# Substitutions in a minibinder against UPF0125 protein CODIS_20720

The target is UPF0125 protein CODIS_20720 from Pseudomonadota, or possibly one domain of it.

Target sequence: MNIGVAYADRFKQVWLKLEVPDGSTVLEAIEHSGMLEQFPEIDLDKQKVGIFGKVTKLDATVEEDARIEIYREITADPELVERRDE

Starting minibinder: SRRRRREEYRRASRRLVQAAIDGDAEGFRRVLRDYFGLDESDPPYAAQIFRFIVSDYLESGSPAARRRALEFYRDRFRGFPEAREFAESRLAEQ

All structures and changes in binding described here are computed predictions, with nothing measured at the bench.

## 1. What do R5G and Y45E do to the starting binder?

Result: The pair is predicted to strengthen binding, and this mutant becomes the parent sequence. In binder helix 3, Y45 rests against target K48 and Y71. Glutamate gives up the Y71 contact but forms a salt bridge with the positively charged K48, a plausible source of the gain. Binder position 5, in helix 1, only grazes target F52 before and after.

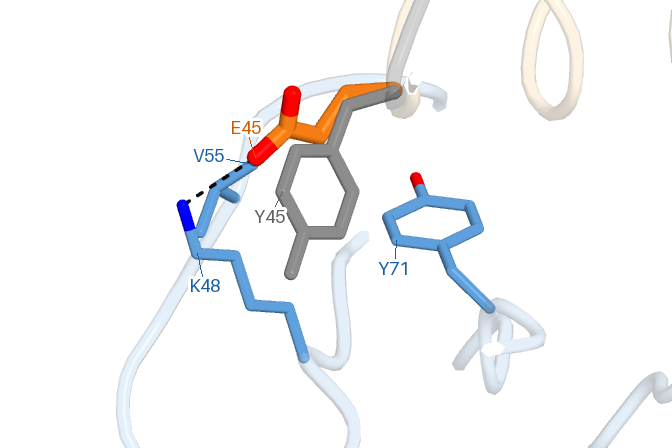
Y45E, with the old side chain in gray, the new one in orange, and target K48, V55 and Y71 in blue. Only one of the repeated predictions is pictured each time, with dashes for its possible hydrogen bonds; a bond that most other predictions lack is treated as absent in the text.

## 2. How do D56Q and R78I fare?

Result: The mutant scores below the parent sequence. D56, in binder helix 3, pairs its charge with target R67, whereas neutral glutamine merely brushes R67 and W15. The lost salt bridge probably outweighs the new packing between binder loop residue I78 and target R84.

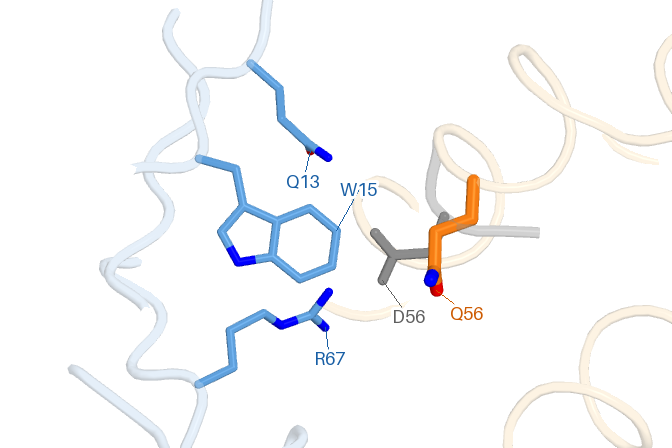
D56Q beside target Q13, W15 and R67.

## 3. What happens with F36Y and E71R?

Result: Together they are predicted to be harmful. Either ring at position 36, in binder helix 2, lies against target G53, and position 71, in helix 4, makes no lasting target contact with either charge. The contacts do not explain the drop.

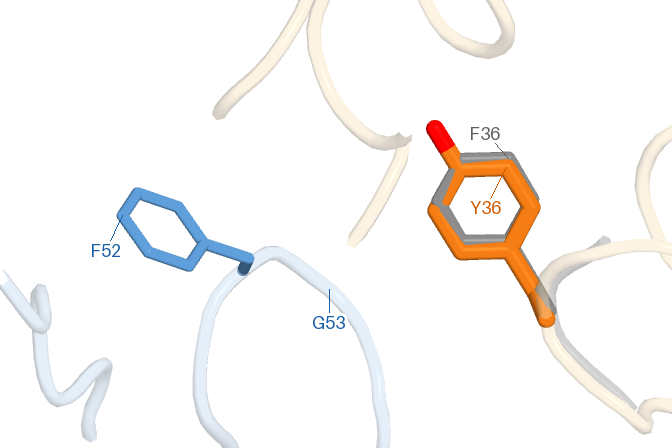
F36Y near target F52 and G53.

## 4. Do S60T and E71R make a difference?

Result: They are predicted to be harmless, with no clear gain, so the parent sequence stays. Neither binder position holds a steady contact with the target. E71R appears tolerable here, though that does not establish F36Y as the sole cause of the previous loss.

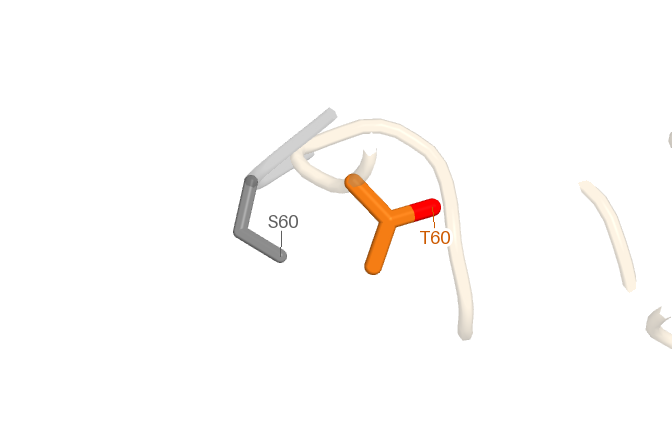
S60T, with the old binder overlaid on the new pose and no target residue near enough to draw.

## 5. What is the effect of E8H and S55R?

Result: These substitutions are predicted to weaken binding. Histidine removes the salt bridge between E8, in binder helix 1, and target K54. In helix 3, the long R55 packs against target Q13 and hydrogen-bonds to its backbone, where serine hardly reaches. That addition seems insufficient to replace the charge pair.

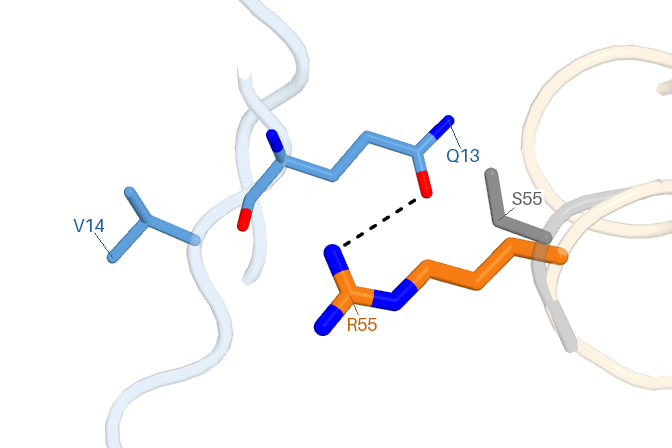
S55R alongside target Q13 and V14.

## 6. How does the binder respond to F52L and E82R?

Result: It scores far below the parent sequence, and no reliable bound arrangement emerges. In the parent sequence, binder F52 extends from helix 3 across target A6, Y7, A8, Q13, E69 and Y71, while E82 in helix 5 forms a salt bridge with target R72. Leucine may underfill that broad patch and arginine may repel R72, but the two effects cannot be separated.

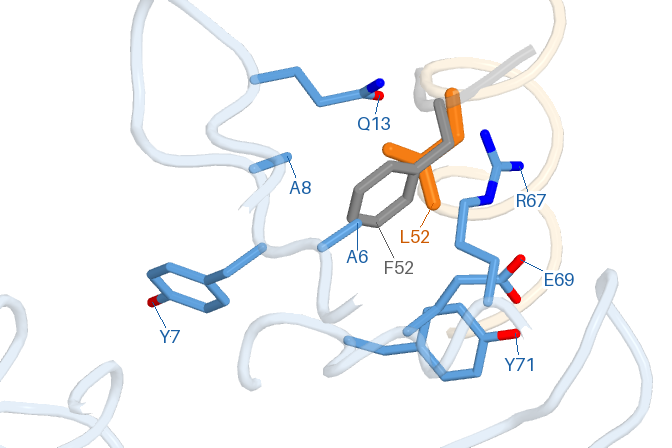
Binder F52L among target A6, Y7, A8, Q13, R67, E69 and Y71.

## 7. What comes of R51F and D75L?

Result: The combination is predicted to be harmful. In binder helix 3, phenylalanine keeps R51's packing against target A8, but its side chain cannot supply the hydrogen bond to the target D9 backbone. Binder E82 also loses its salt bridge to target R72. These polar losses are the likelier cause, since position 75 in helix 4 has no steady target contact.

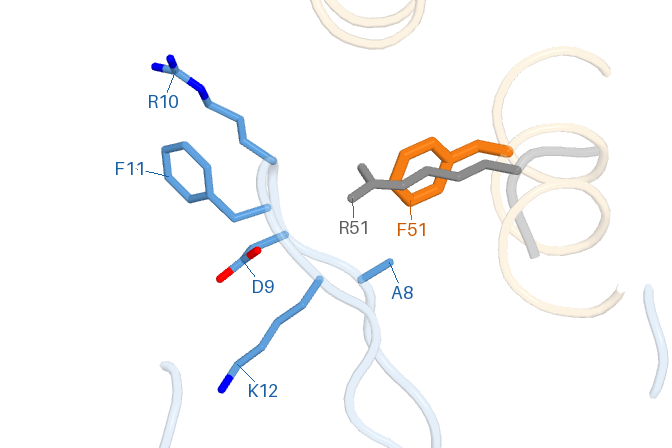
R51F with the target stretch from A8 to K12.

## 8. Where do Q48Y and D56I leave the design?

Result: They are predicted to weaken binding greatly, and the binder can no longer be placed with confidence. Both sit in binder helix 3, where Q48 normally lies against target Y71 and I74, and D56 pairs with target R67. Isoleucine cannot keep that salt bridge, and a rigid tyrosine may fit poorly in glutamine's place. Either could contribute.

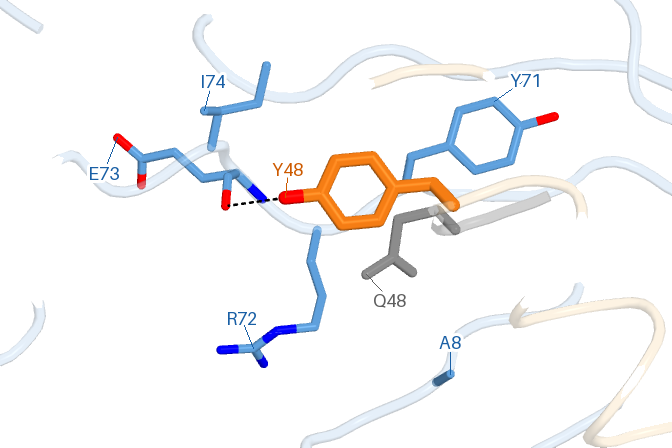
Q48Y near target A8 and Y71 through I74.

## 9. What about Y9F and R51L?

Result: This mutant scores below the parent sequence. In binder helix 1, F9 packs against target F52, G53 and R67 but lacks the hydroxyl that bonds Y9 to R67. Binder L51 loses hold of target A8 and D9, and E82 trades its salt bridge with target R72 for a hydrogen bond to T75. Extra packing appears a poor exchange for these polar links.

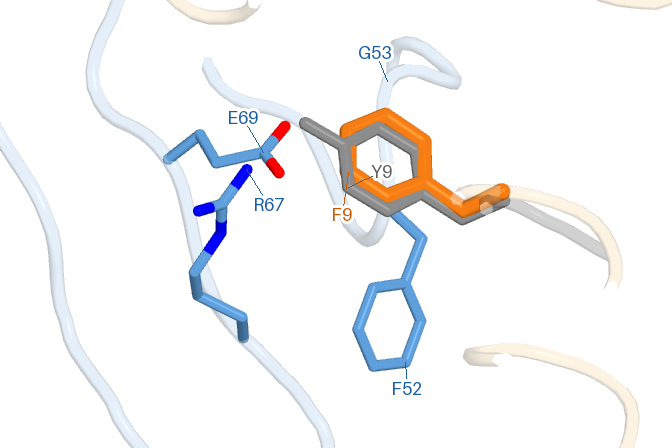
Y9F with target F52, G53, R67 and E69.

## 10. What follows from G5R and F80N?

Result: The pair is predicted to weaken binding. Restoring binder R5 adds a salt bridge to target E63. However, the binder loop's F80 covers target I74 and A76, while the smaller, polar asparagine reaches only I74. The backbone hydrogen bond between binder G79 and target D77 also disappears, suggesting that the ring helps seat this loop.

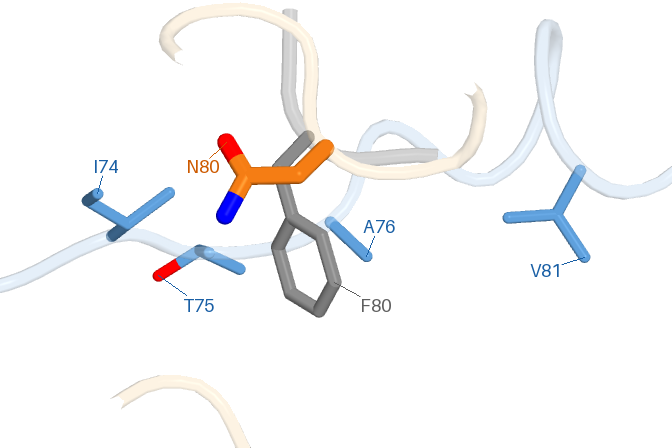
F80N beside target I74, T75, A76 and V81.

## 11. How does G5R do alongside I53V?

Result: The mutant scores about level with the parent sequence and is not kept. Binder R5 again pairs with target E63, while position 53 in helix 3 has no stable target contact with either side chain. This points toward F80N as the problem in mutant 10, and Y45E as the benefit in mutant 1, without isolating either.

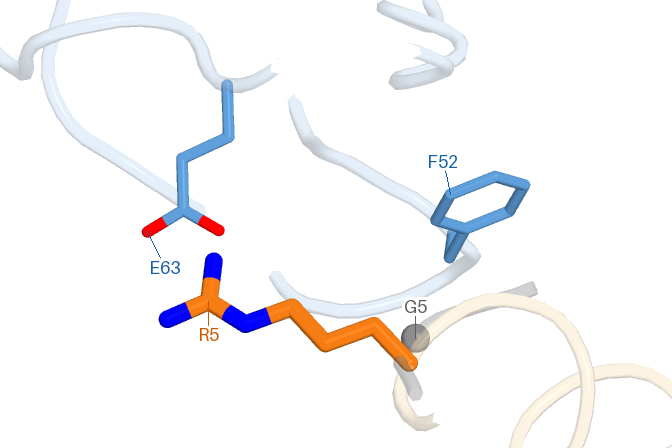
G5R near target F52 and E63.

## 12. What changes with R6M and F36L?

Result: The substitutions are predicted to be harmful. In binder helix 1, methionine touches target F52 and D65 but lacks the charge for R6's salt bridge to D65. Binder L36 still meets target G53. The missing charge pair may explain the loss, along with a close approach of binder R78 to the similarly charged target R84.

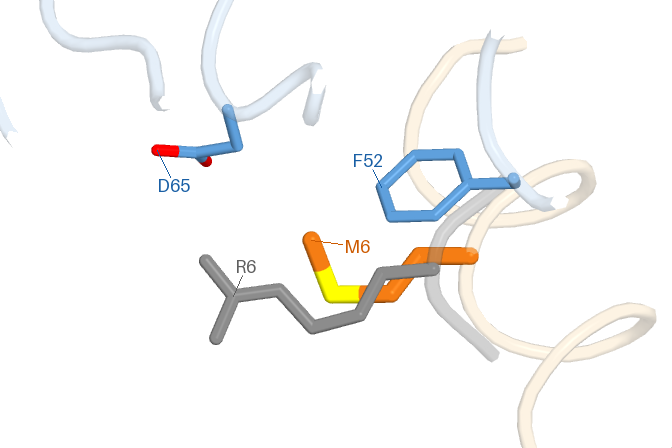
R6M next to target F52 and D65.

## 13. How do R4F and I49K affect the complex?

Result: They are predicted to weaken binding. I49, in binder helix 3, nestles against target G53 and Y71. Lysine hydrogen-bonds to the G53 backbone but leaves Y71, and the binder shifts on the target. Since position 4 in helix 1 makes no lasting contact, the likely cause is a charge where nonpolar packing fits better.

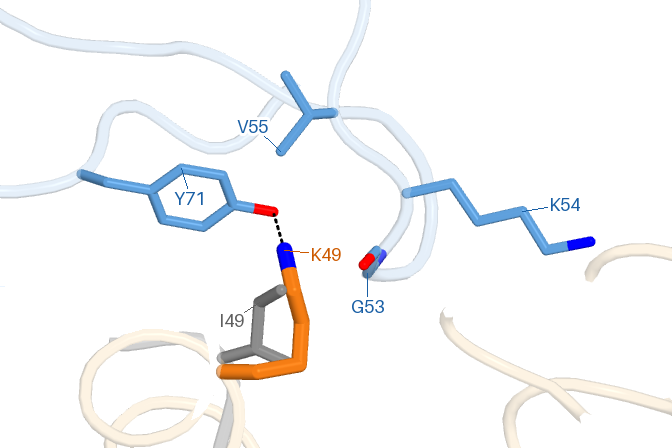
I49K among target G53, K54, V55 and Y71.

## 14. What do F36N and Q48W bring?

Result: The design scores below the parent sequence. Binder W48 keeps glutamine's contacts with target Y71 and I74 and spreads onto A8, D9 and R72. Binder N36 replaces ring packing on target G53 with a hydrogen bond to its backbone. Losing the ring or accommodating the bulky tryptophan may cost more than the new contacts return.

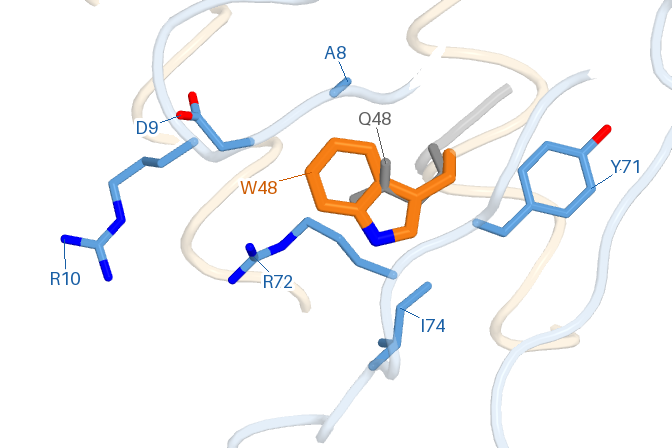
Q48W with target A8, D9, R10, Y71, R72 and I74.

## 15. How do R76G and F80Q compare with the parent sequence?

Result: They are predicted to be harmful. Binder Q80 only skims target I74 and loses A76, and binder G79 again lets go of target D77. The resemblance to mutant 10 supports a role for the ring. Position 76 has no steady target contact, although glycine there could loosen binder helix 4.

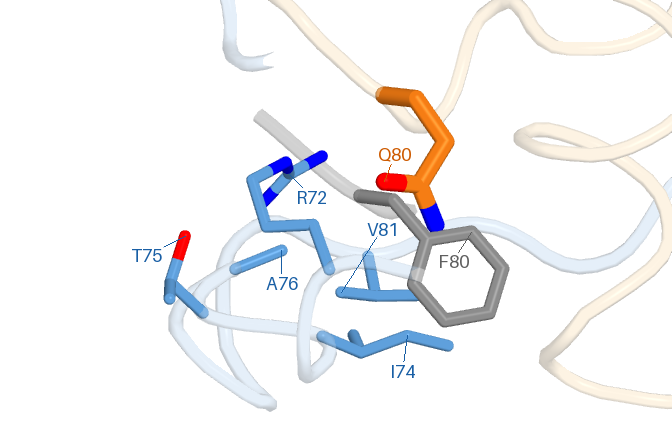
F80Q near target R72, I74, T75, A76 and V81.

## 16. What happens with Q18E and F36Y?

Result: The mutant scores far above the parent sequence and replaces it. Position 18, in binder helix 1, has no persistent target contact before or after, and Y36 lies on target G53 as phenylalanine does. Nearby, binder Y35 gains a hydrogen bond to the target F52 backbone and packs against K54. Binder E45 loses its salt bridge to target K48 but gains contact with Y71.

These contacts do not readily explain so large a gain. The same Y35 interactions appear in several lower-scoring mutants, and F36Y is predicted to be harmful when paired with E71R. The credit therefore belongs to Q18E and F36Y together.

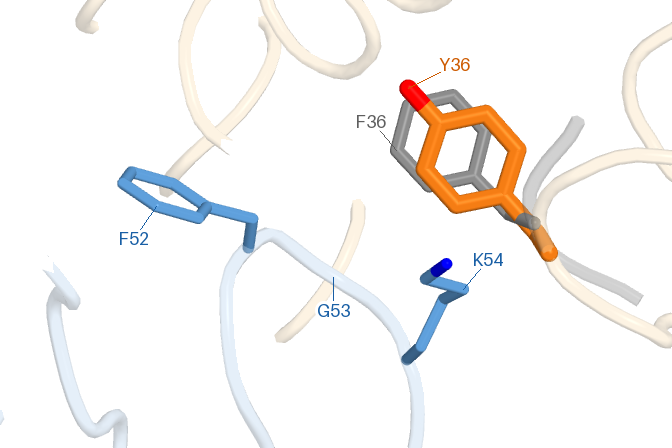
F36Y beside target F52, G53 and K54.

## What does this target want from a binder?

The best design carries R5G, Q18E, F36Y and Y45E. It scores far above the starting binder, and its interface is predicted with confidence.

Final sequence: SRRRGREEYRRASRRLVEAAIDGDAEGFRRVLRDYYGLDESDPPEAAQIFRFIVSDYLESGSPAARRRALEFYRDRFRGFPEAREFAESRLAEQ

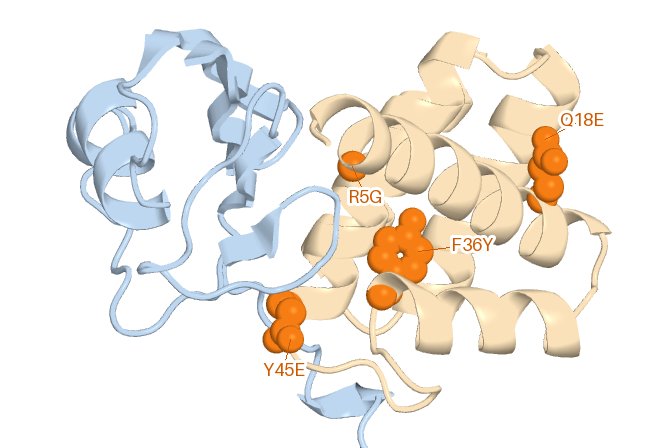
The final complex, with the target in pale blue, the binder in pale orange, and side chains that differ from the start as orange spheres.

Because the substitutions come in pairs, preferences at single positions are inferences. The predictions favor nonpolar packing in several places: binder F52 across the target strands around A6 to A8 and Y71, binder I49 against target G53 and Y71, and binder F80 on the target's I74 to A76 loop. They also favor an aromatic ring at binder position 36 over target G53, with tyrosine doing best in the company of E18.

Around that packing, the predictions favor complementary charges, with binder R6, E8, D56 and E82 facing target D65, K54, R67 and R72, respectively. Glutamate appears to suit binder position 45 near target K48, although its salt bridge does not persist. Hydrogen-bonding side chains complete the modelled interface: binder Y9 reaches target R67, Q48 the target R72 backbone, and R51 the backbone of the target loop around D9.

The predictions disfavor mutants that remove these charge pairs or hydrogen bonds, shrink the aromatic residues, or put lysine at binder position 49 or a large ring at 48. Extra contacts alone are no assurance of stronger predicted binding, especially when an existing interaction is lost in the same mutant.